# Mutations in a minibinder against a bacterial DUF1851 domain-containing protein

Target, a bacterial DUF1851 domain-containing protein: MAPLDWDHLFVDASRLDMERIVEPWNGLVHGPIRPIGMSMFGDVYFDRSDGVVARIDVLEGGVVPVADDRAHFRRLMNTPEWARDALLIEGVALLHQRGIVPGAGECYAFAPHPIFTGSINWDHVMLLSPVVWHSICAQSLRASSRAS

Starting binder: DDDDDDDDDDFFSEEELEEAAFIKREASKNEEDEEDMSRAEMLIVILVVLEKFIEELKASGDPPDVRQAKRMRKVYKEELKKEEEEEEEE

Structure prediction before any mutation:
């Protein structure tokens, strides 16, 4: 079990404009949020007012409860099975091997969004600002729900 | 005070949807005389919305975001070509 490092799995959210990033999800997330972090693929983890930790799921769409509180969330971060699935650790490792590592204010973005292909394509990953990536994700998910 | 800027955030106008349908019709003339909405149609709609997003980014003066959005536009155009070729092979 390799040690998990927050800096390798989460974008530094302290300098991000989270209000602008989550704007495309209007209707699911309202008002100011208290972000905890954003995964390298754009999922935003935040505190709900009742203390539950939730995330915006940019690949499936929606706000998903993650943990009962921050202590529970911290235990999940140290749980390899959770981290592998939630944070796509194998994909991050592959992208690091290829020298594809986000800079400040960047995240990984799939091109195109996996809703169109049915699966993640690790050969087609871009580095984008979260503002751009979240807009693309929200639009892709809206288009897919109309087609259904 | 009497601005109408807010209506562009969550809904697409009828004109934007008509433009997407026009683009779809142009792109699919050779194959899809019987098909309902397809993955290619979804890609065309997203390309129209992405064009609008690029214009908004230009207005904000964020050149790196504009370049990134344009690169993604190119990816979606290539994906549309692939989708149409796969439909043709059927």
């Amino acid at each position: 079990m390799a040690p998990l490092d927050w800096d390798h799995l989460f974008v530094d959210a302290s300098r991000l404009d989270m209000e602008r990033i989550v704007e495309p999800w209007n209707g699911l997330v309202h008002g100011p949020i208290r972000p905890i972090g954003m995964s390298m693929f754009g999922d935003v983890y935040f505190d709900r007012s009742d203390g539950v930790v939730a995330r915006i799921d940019v690949l499936e769409g929606g706000v998903v409860p993650v943990a009962d509180d921050r202590a529970h969330f911290r235990r999940l971060m140290n749980t390899p099975e959770w981290a592998r699935d939630a944070l796509l650790i194998e994909g991050v490792a592959l992208l690091h091997q290829r020298g594809i590592v986000p800079g400040a204010g960047e995240c990984y973005a799939f091109a195109p969004h996996p809703i169109f292909t049915g699966s993640i394509n690790w050969d087609h990953v871009m580095l984008l600002s979260p503002v751009v990536w979240h807009s693309i994700c929200a639009q892709s998910l809206r288009a897919s729900s109309r087609a259904s | 005070d009497d601005d109408d800027d807010d209506d562009d955030d969550d809904f697409f106008s009828e004109e934007e949807l008509e433009e997407a349908a026009f683009i779809k019709r142009e792109a699919s003339k050779n194959e899809e005389d019987e098909e309902d909405m397809s993955r290619a149609e979804m890609l065309i709609v997203i390309l129209v919305v992405l064009e609008k997003f690029i214009e908004e980014l230009k207005a904000s003066g964020d050149p790196p975001d504009v370049r990134q959005a344009k690169r993604m536009r190119k990816v979606y155009k290539e994906e549309l070509k692939k989708e149409e070729e796969e439909e043709e092979e059927e």

All structures and binding effects described here were predicted by computation, and none was measured experimentally.

## Step 1: L43Y

With L43Y, in the binder's second helix, predicted affinity increased. Leu43 had rested against the target's Phe116, whereas tyrosine reached both Phe116 and Pro112. Aromatic rings sit well against proline and phenylalanine, which may explain the gain. Binder Ser60 also formed a hydrogen bond to target Arg20. This variant became the reference, the best design so far and the base for further mutations.

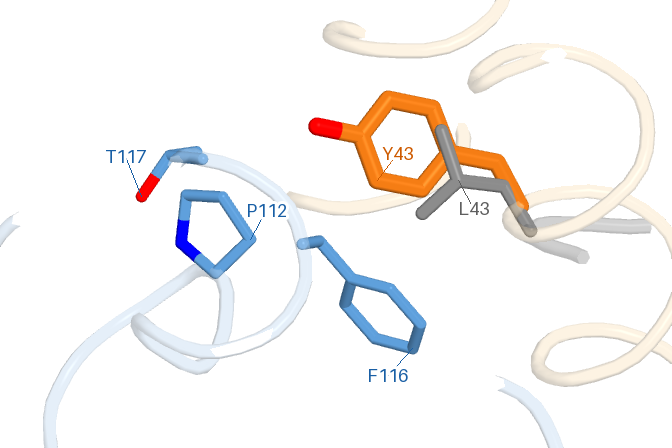
L43Y with the old side chain in gray, the new one in orange, and target residues Pro112, Phe116 and Thr117 in blue. The close-ups each come from a single predicted structure, whose polar contacts are dashed; the text goes by what most predictions agree on, which may be fewer bonds.

## Step 2: D65E

Computed binding went up with D65E, in the third helix. Like aspartate, glutamate hydrogen-bonded to target Ser129 and lay against Val132, but it also packed against Ser129, plausibly through its extra methylene. Target Arg20 lost its hydrogen bond to binder Ser60 and its salt bridge to binder Asp62. Glu65 was carried forward.

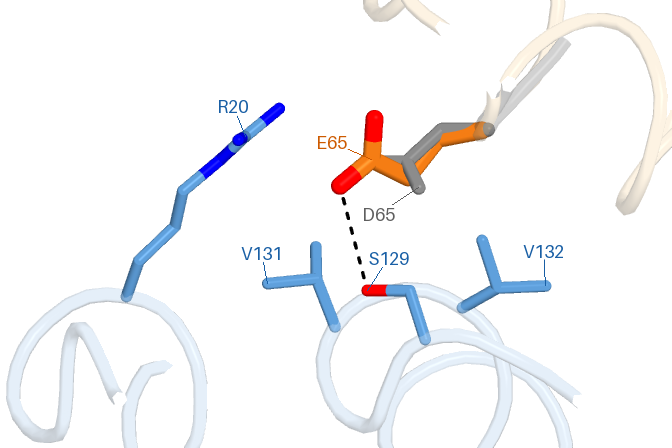
D65E beside target Arg20, Ser129, Val131 and Val132.

## Step 3: E35P/V49T

The pair E35P/V49T left predicted affinity about the same, and the reference stood. In a binder loop, proline leaned on target Arg146, which Glu35 had only grazed. In the second helix, threonine, similar in shape to valine, preserved the contact with target Gln139.

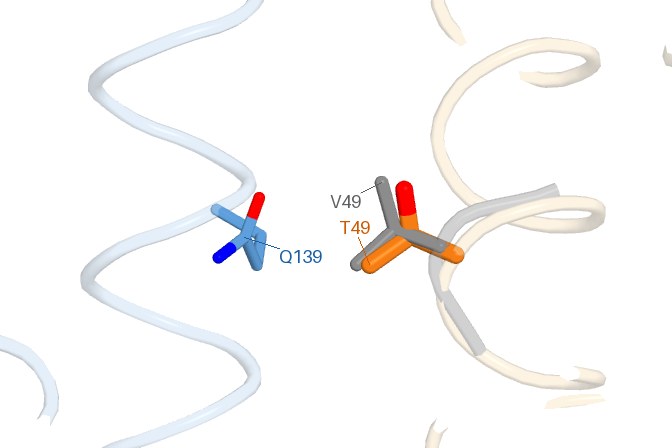
V49T beside target Gln139.

## Step 4: E35W/Y76I

Predicted binding was far weaker with E35W/Y76I, which was discarded. The complex could not be modelled with confidence. In the reference, Tyr76 of the third helix had nestled against target Pro112 and Phe116 and hydrogen-bonded to the His113 backbone. Isoleucine has neither the ring nor the hydroxyl, making it the likelier cause, although the bulky Trp35 in the loop could not be cleared.

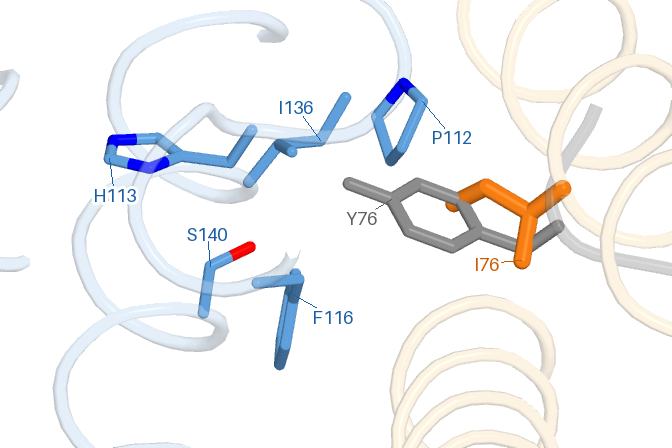
Y76I among target Pro112, His113, Phe116, Ile136 and Ser140.

## Step 5: E35R

Reversing the charge at loop position 35 with E35R made little difference to computed binding, and the mutation was not kept. Arginine found no lasting target partner, suggesting that glutamate's faint contact with target Arg146 had mattered little.

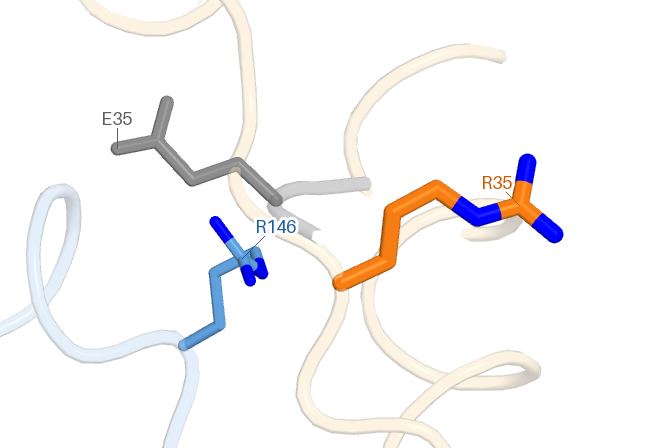
E35R near target Arg146, with the old binder overlaid on the new pose.

## Step 6: R25I

R25I, in the first helix, was expected to leave affinity essentially unchanged. Neither residue engaged the target consistently. The salt bridge between binder Asp62 and target Arg20 returned without evident benefit, and Arg25 stayed.

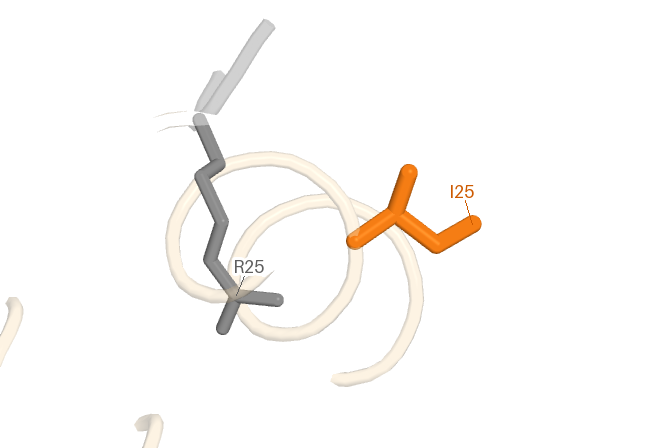
R25I, with the old binder overlaid on the new pose and no target residue close enough to draw.

## Step 7: E65D/V75E

Computed binding went down sharply with E65D/V75E, both in the third helix, so the reference was retained. No reliable pose emerged. Because E65D merely restored the aspartate, this variant differed from the step 1 design only by V75E, which implicated that mutation. Val75 had lain against target Ala111, and a carboxylate there would probably shed water without gaining a polar partner.

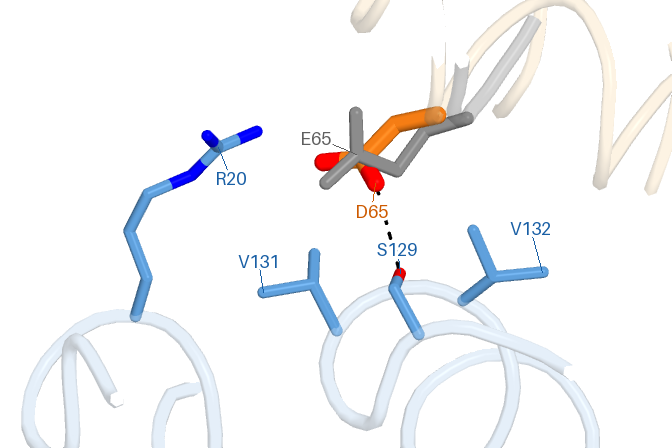
E65D beside target Arg20, Ser129, Val131 and Val132.

## Step 8: E34D

Predicted affinity held level with E34D, which was not adopted. Neither acidic side chain made steady contact with the target from this loop, though binder Glu65 picked up a contact with target Val131.

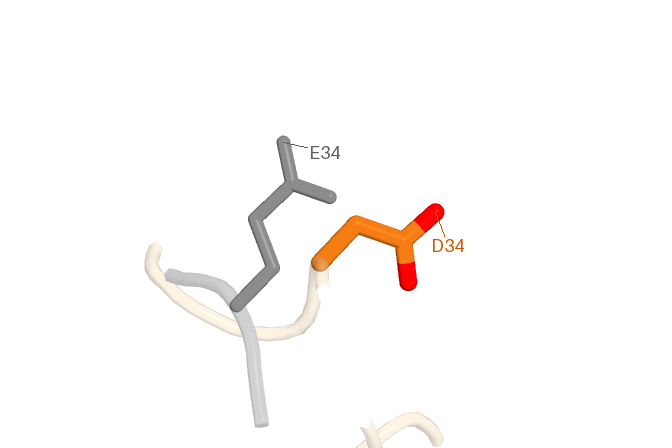
E34D, with the old binder overlaid on the new pose and no target residue near enough to show.

## Step 9: E34A/D62H

The loop mutations E34A/D62H were expected to enhance affinity, and both entered the reference. Neither original residue had a stable target contact in the preceding reference. Ala34 just brushed target Arg146, while His62 packed against target Arg20. An imidazole ring can lie along an arginine side chain, which offers one explanation, but neither mutation was tested alone.

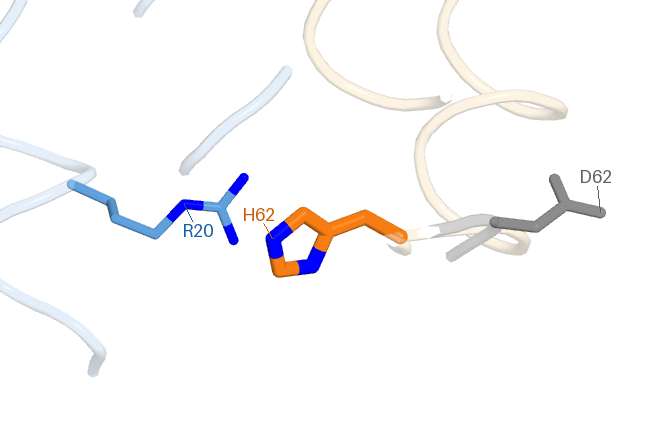
D62H beside target Arg20.

## Step 10: E79R

E79R, in the third helix, was expected to reduce affinity greatly and was dropped. Glu79 had rested on target Pro112, whereas the arginine variant gave no trustworthy pose. The longer, positive side chain may have fitted this loop poorly or disturbed the binder's own helix; the old contact alone did not explain so large an effect.

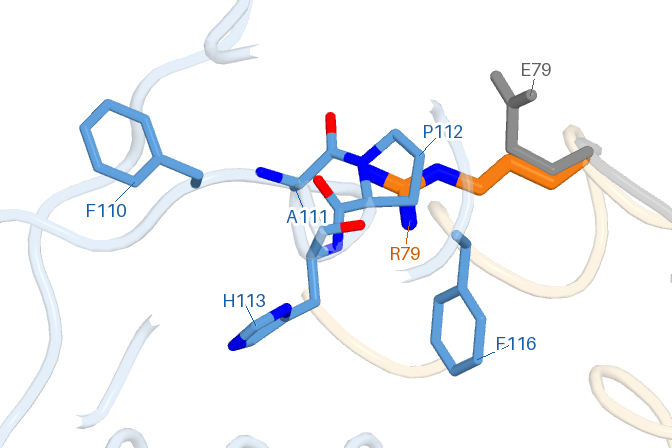
E79R near target Phe110, Ala111, Pro112, His113 and Phe116, with the variant overlaid on the earlier design's pose.

## Step 11: I46M

Predicted binding was stronger with I46M, in the second helix. Methionine kept isoleucine's contacts with target Phe116, Gln139 and Ser140 and extended to Ala143, while binder Val75 gained a contact with target Pro112. A flexible, unbranched side chain may follow this surface better than a β-branched one. Met46 joined the reference.

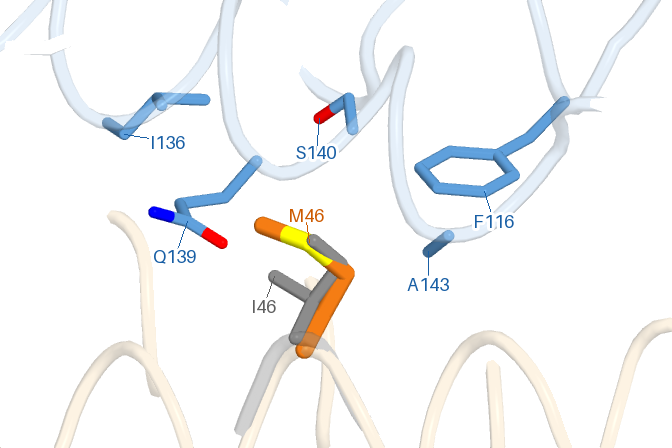
I46M among target Phe116, Ile136, Gln139, Ser140 and Ala143.

## Step 12: E19L/K24E

Computed binding barely moved with E19L/K24E, both in the first helix, and the pair was set aside. Position 19 remained out of steady contact. Unlike lysine, Glu24 lay against target Arg146 and formed a salt bridge with it. However, binder Arg39 lost its hydrogen bond to the target's Phe116 backbone, and binder Met42 left target Ser144, so gains and losses may have cancelled.

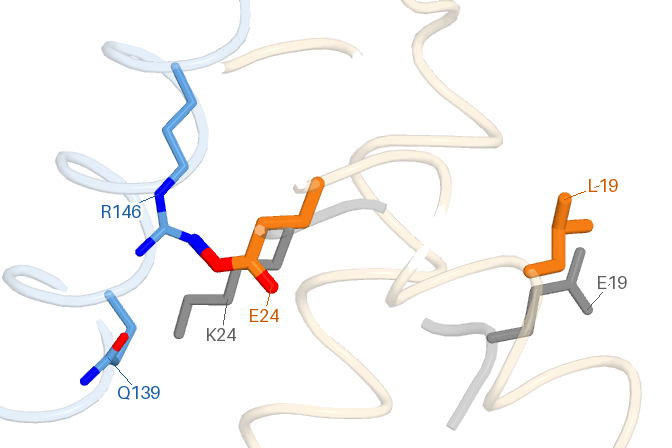
K24E and E19L with target Gln139 and Arg146.

## Step 13: M42L/F53L

Predicted affinity increased with M42L/F53L, both in the second helix, giving a new reference. Leu42 kept target Phe116 and Ala143 but gave up Ser144, and Leu53 kept Ser135 but gave up Val132. Elsewhere, binder Tyr43 regained a contact with target Pro112 as Val75 lost its own. These contacts did not readily explain the gain. Leucine may have let the helix settle more comfortably, but the two contributions were not separated.

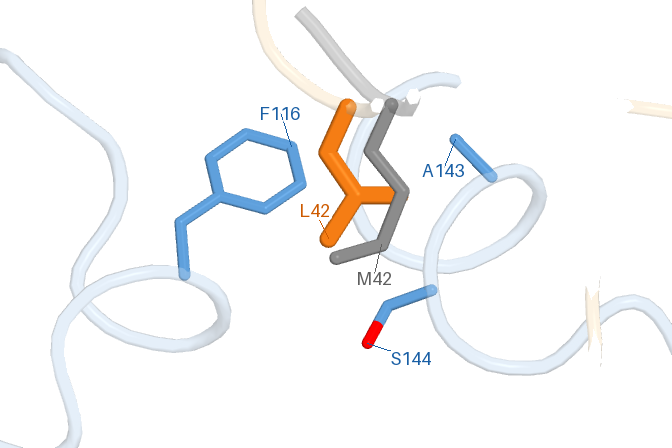
M42L beside target Phe116, Ala143 and Ser144.

## Step 14: V49A

V49A, in the second helix, had no clear effect on computed binding, and valine was retained. Alanine still touched target Gln139. Together with the threonine in step 3, this suggested that various small side chains could serve here.

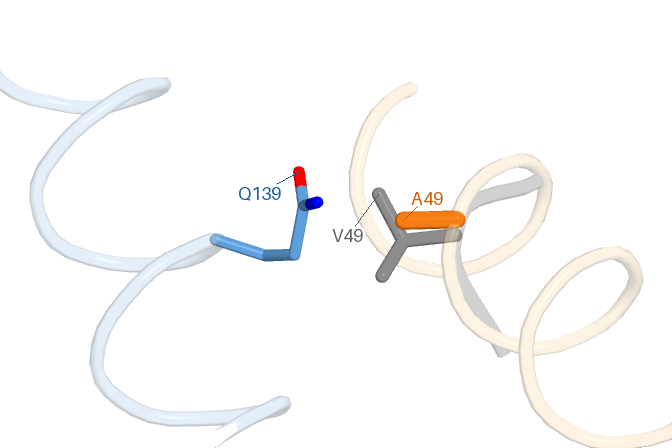
V49A beside target Gln139.

## Step 15: N30G

With N30G, in the first helix, predicted binding was neither clearly stronger nor weaker. Neither residue had a persistent target contact, and Asn30 remained in the reference.

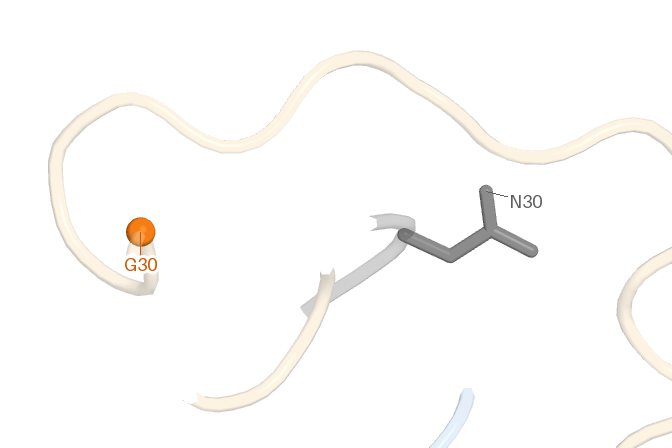
N30G, with the old binder overlaid on the new pose and no target residue within drawing range.

## Step 16: D33G/R39Q

Predicted affinity stayed about level with D33G/R39Q, and neither was kept. Gly33, in the first helix, skimmed target Arg146, where aspartate had made no regular contact. In the second helix, Gln39 reproduced arginine's hydrogen bond to the target's Phe116 backbone, so a neutral amide apparently sufficed.

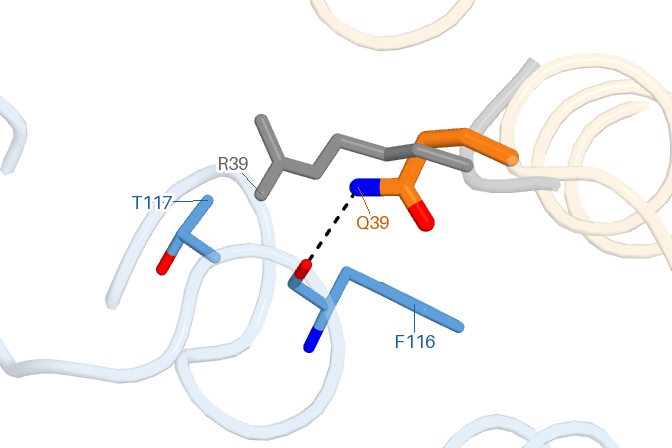
R39Q beside target Phe116 and Thr117.

## Step 17: D33G

On its own, D33G also left computed binding much as it was, and the reference stood. Glycine made no sustained target contact this time. The result suggested that step 16 had combined two neutral mutations rather than opposing ones.

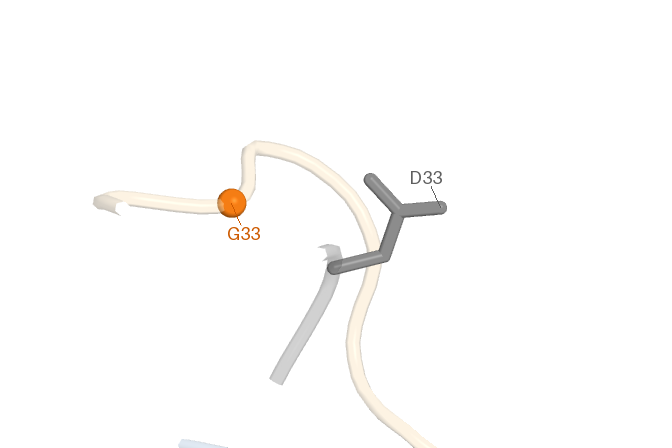
D33G, with no target residue close enough to appear.

## Step 18: Q68L

Computed binding went down steeply with Q68L, in the third helix, and the mutation was rejected. Leucine still packed against target Leu128 and Ser129 but could not make glutamine's hydrogen bond to the Ser129 backbone. A new contact between binder Glu31 and target Arg146 did not compensate. Covering a polar backbone group without giving it a partner probably accounted for the loss.

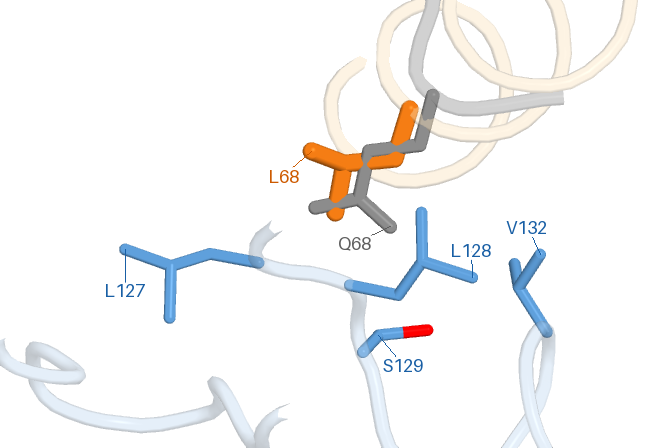
Q68L among target Leu127, Leu128, Ser129 and Val132.

## The final design

The best design was the step 13 reference, carrying E34A/M42L/L43Y/I46M/F53L/D62H/D65E. Its interface was modelled with confidence, and its predicted binding was far stronger than that of the starting binder.

Final binder: DDDDDDDDDDFFSEEELEEAAFIKREASKNEEDAEDMSRAELYIVMLVVLEKLIEELKASGHPPEVRQAKRMRKVYKEELKKEEEEEEEE

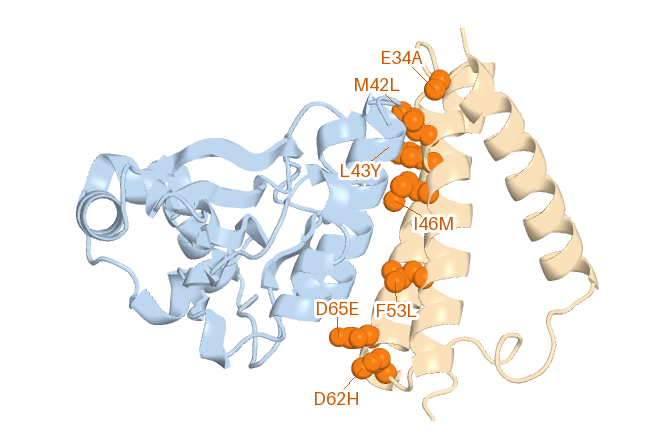
The final complex, with the target in pale blue, the binder in pale orange and the side chains that differ from the start as orange spheres.

## What the predictions favored against this target

The binder's second and third helices carried most of the interface. Around target Pro112 and Phe116, the predictions favored aromatic and nonpolar side chains: tyrosine at binder position 43, methionine at 46 and probably tyrosine at 76, which also hydrogen-bonded to the His113 backbone. Leucines at 42 and 53 were favored as a pair. Binder Leu50 and Met72 covered target Ile136 but were never varied.

At target Ser129, the predictions favored polar partners, with glutamine at binder position 68 bonding to the backbone and glutamate preferred over aspartate at 65. In the final design, Glu65 also formed a salt bridge with target Arg20, against which binder His62 packed; that histidine was favored together with Ala34. Binder position 39 accepted either arginine or glutamine as a donor to the Phe116 backbone, and position 49 tolerated small residues.

The predictions argued against leucine at binder position 68, glutamate at 75, arginine at 79 and, less certainly, isoleucine at 76. Mutations in the first helix brought no clear computed gain, even when they added a salt bridge to target Arg146.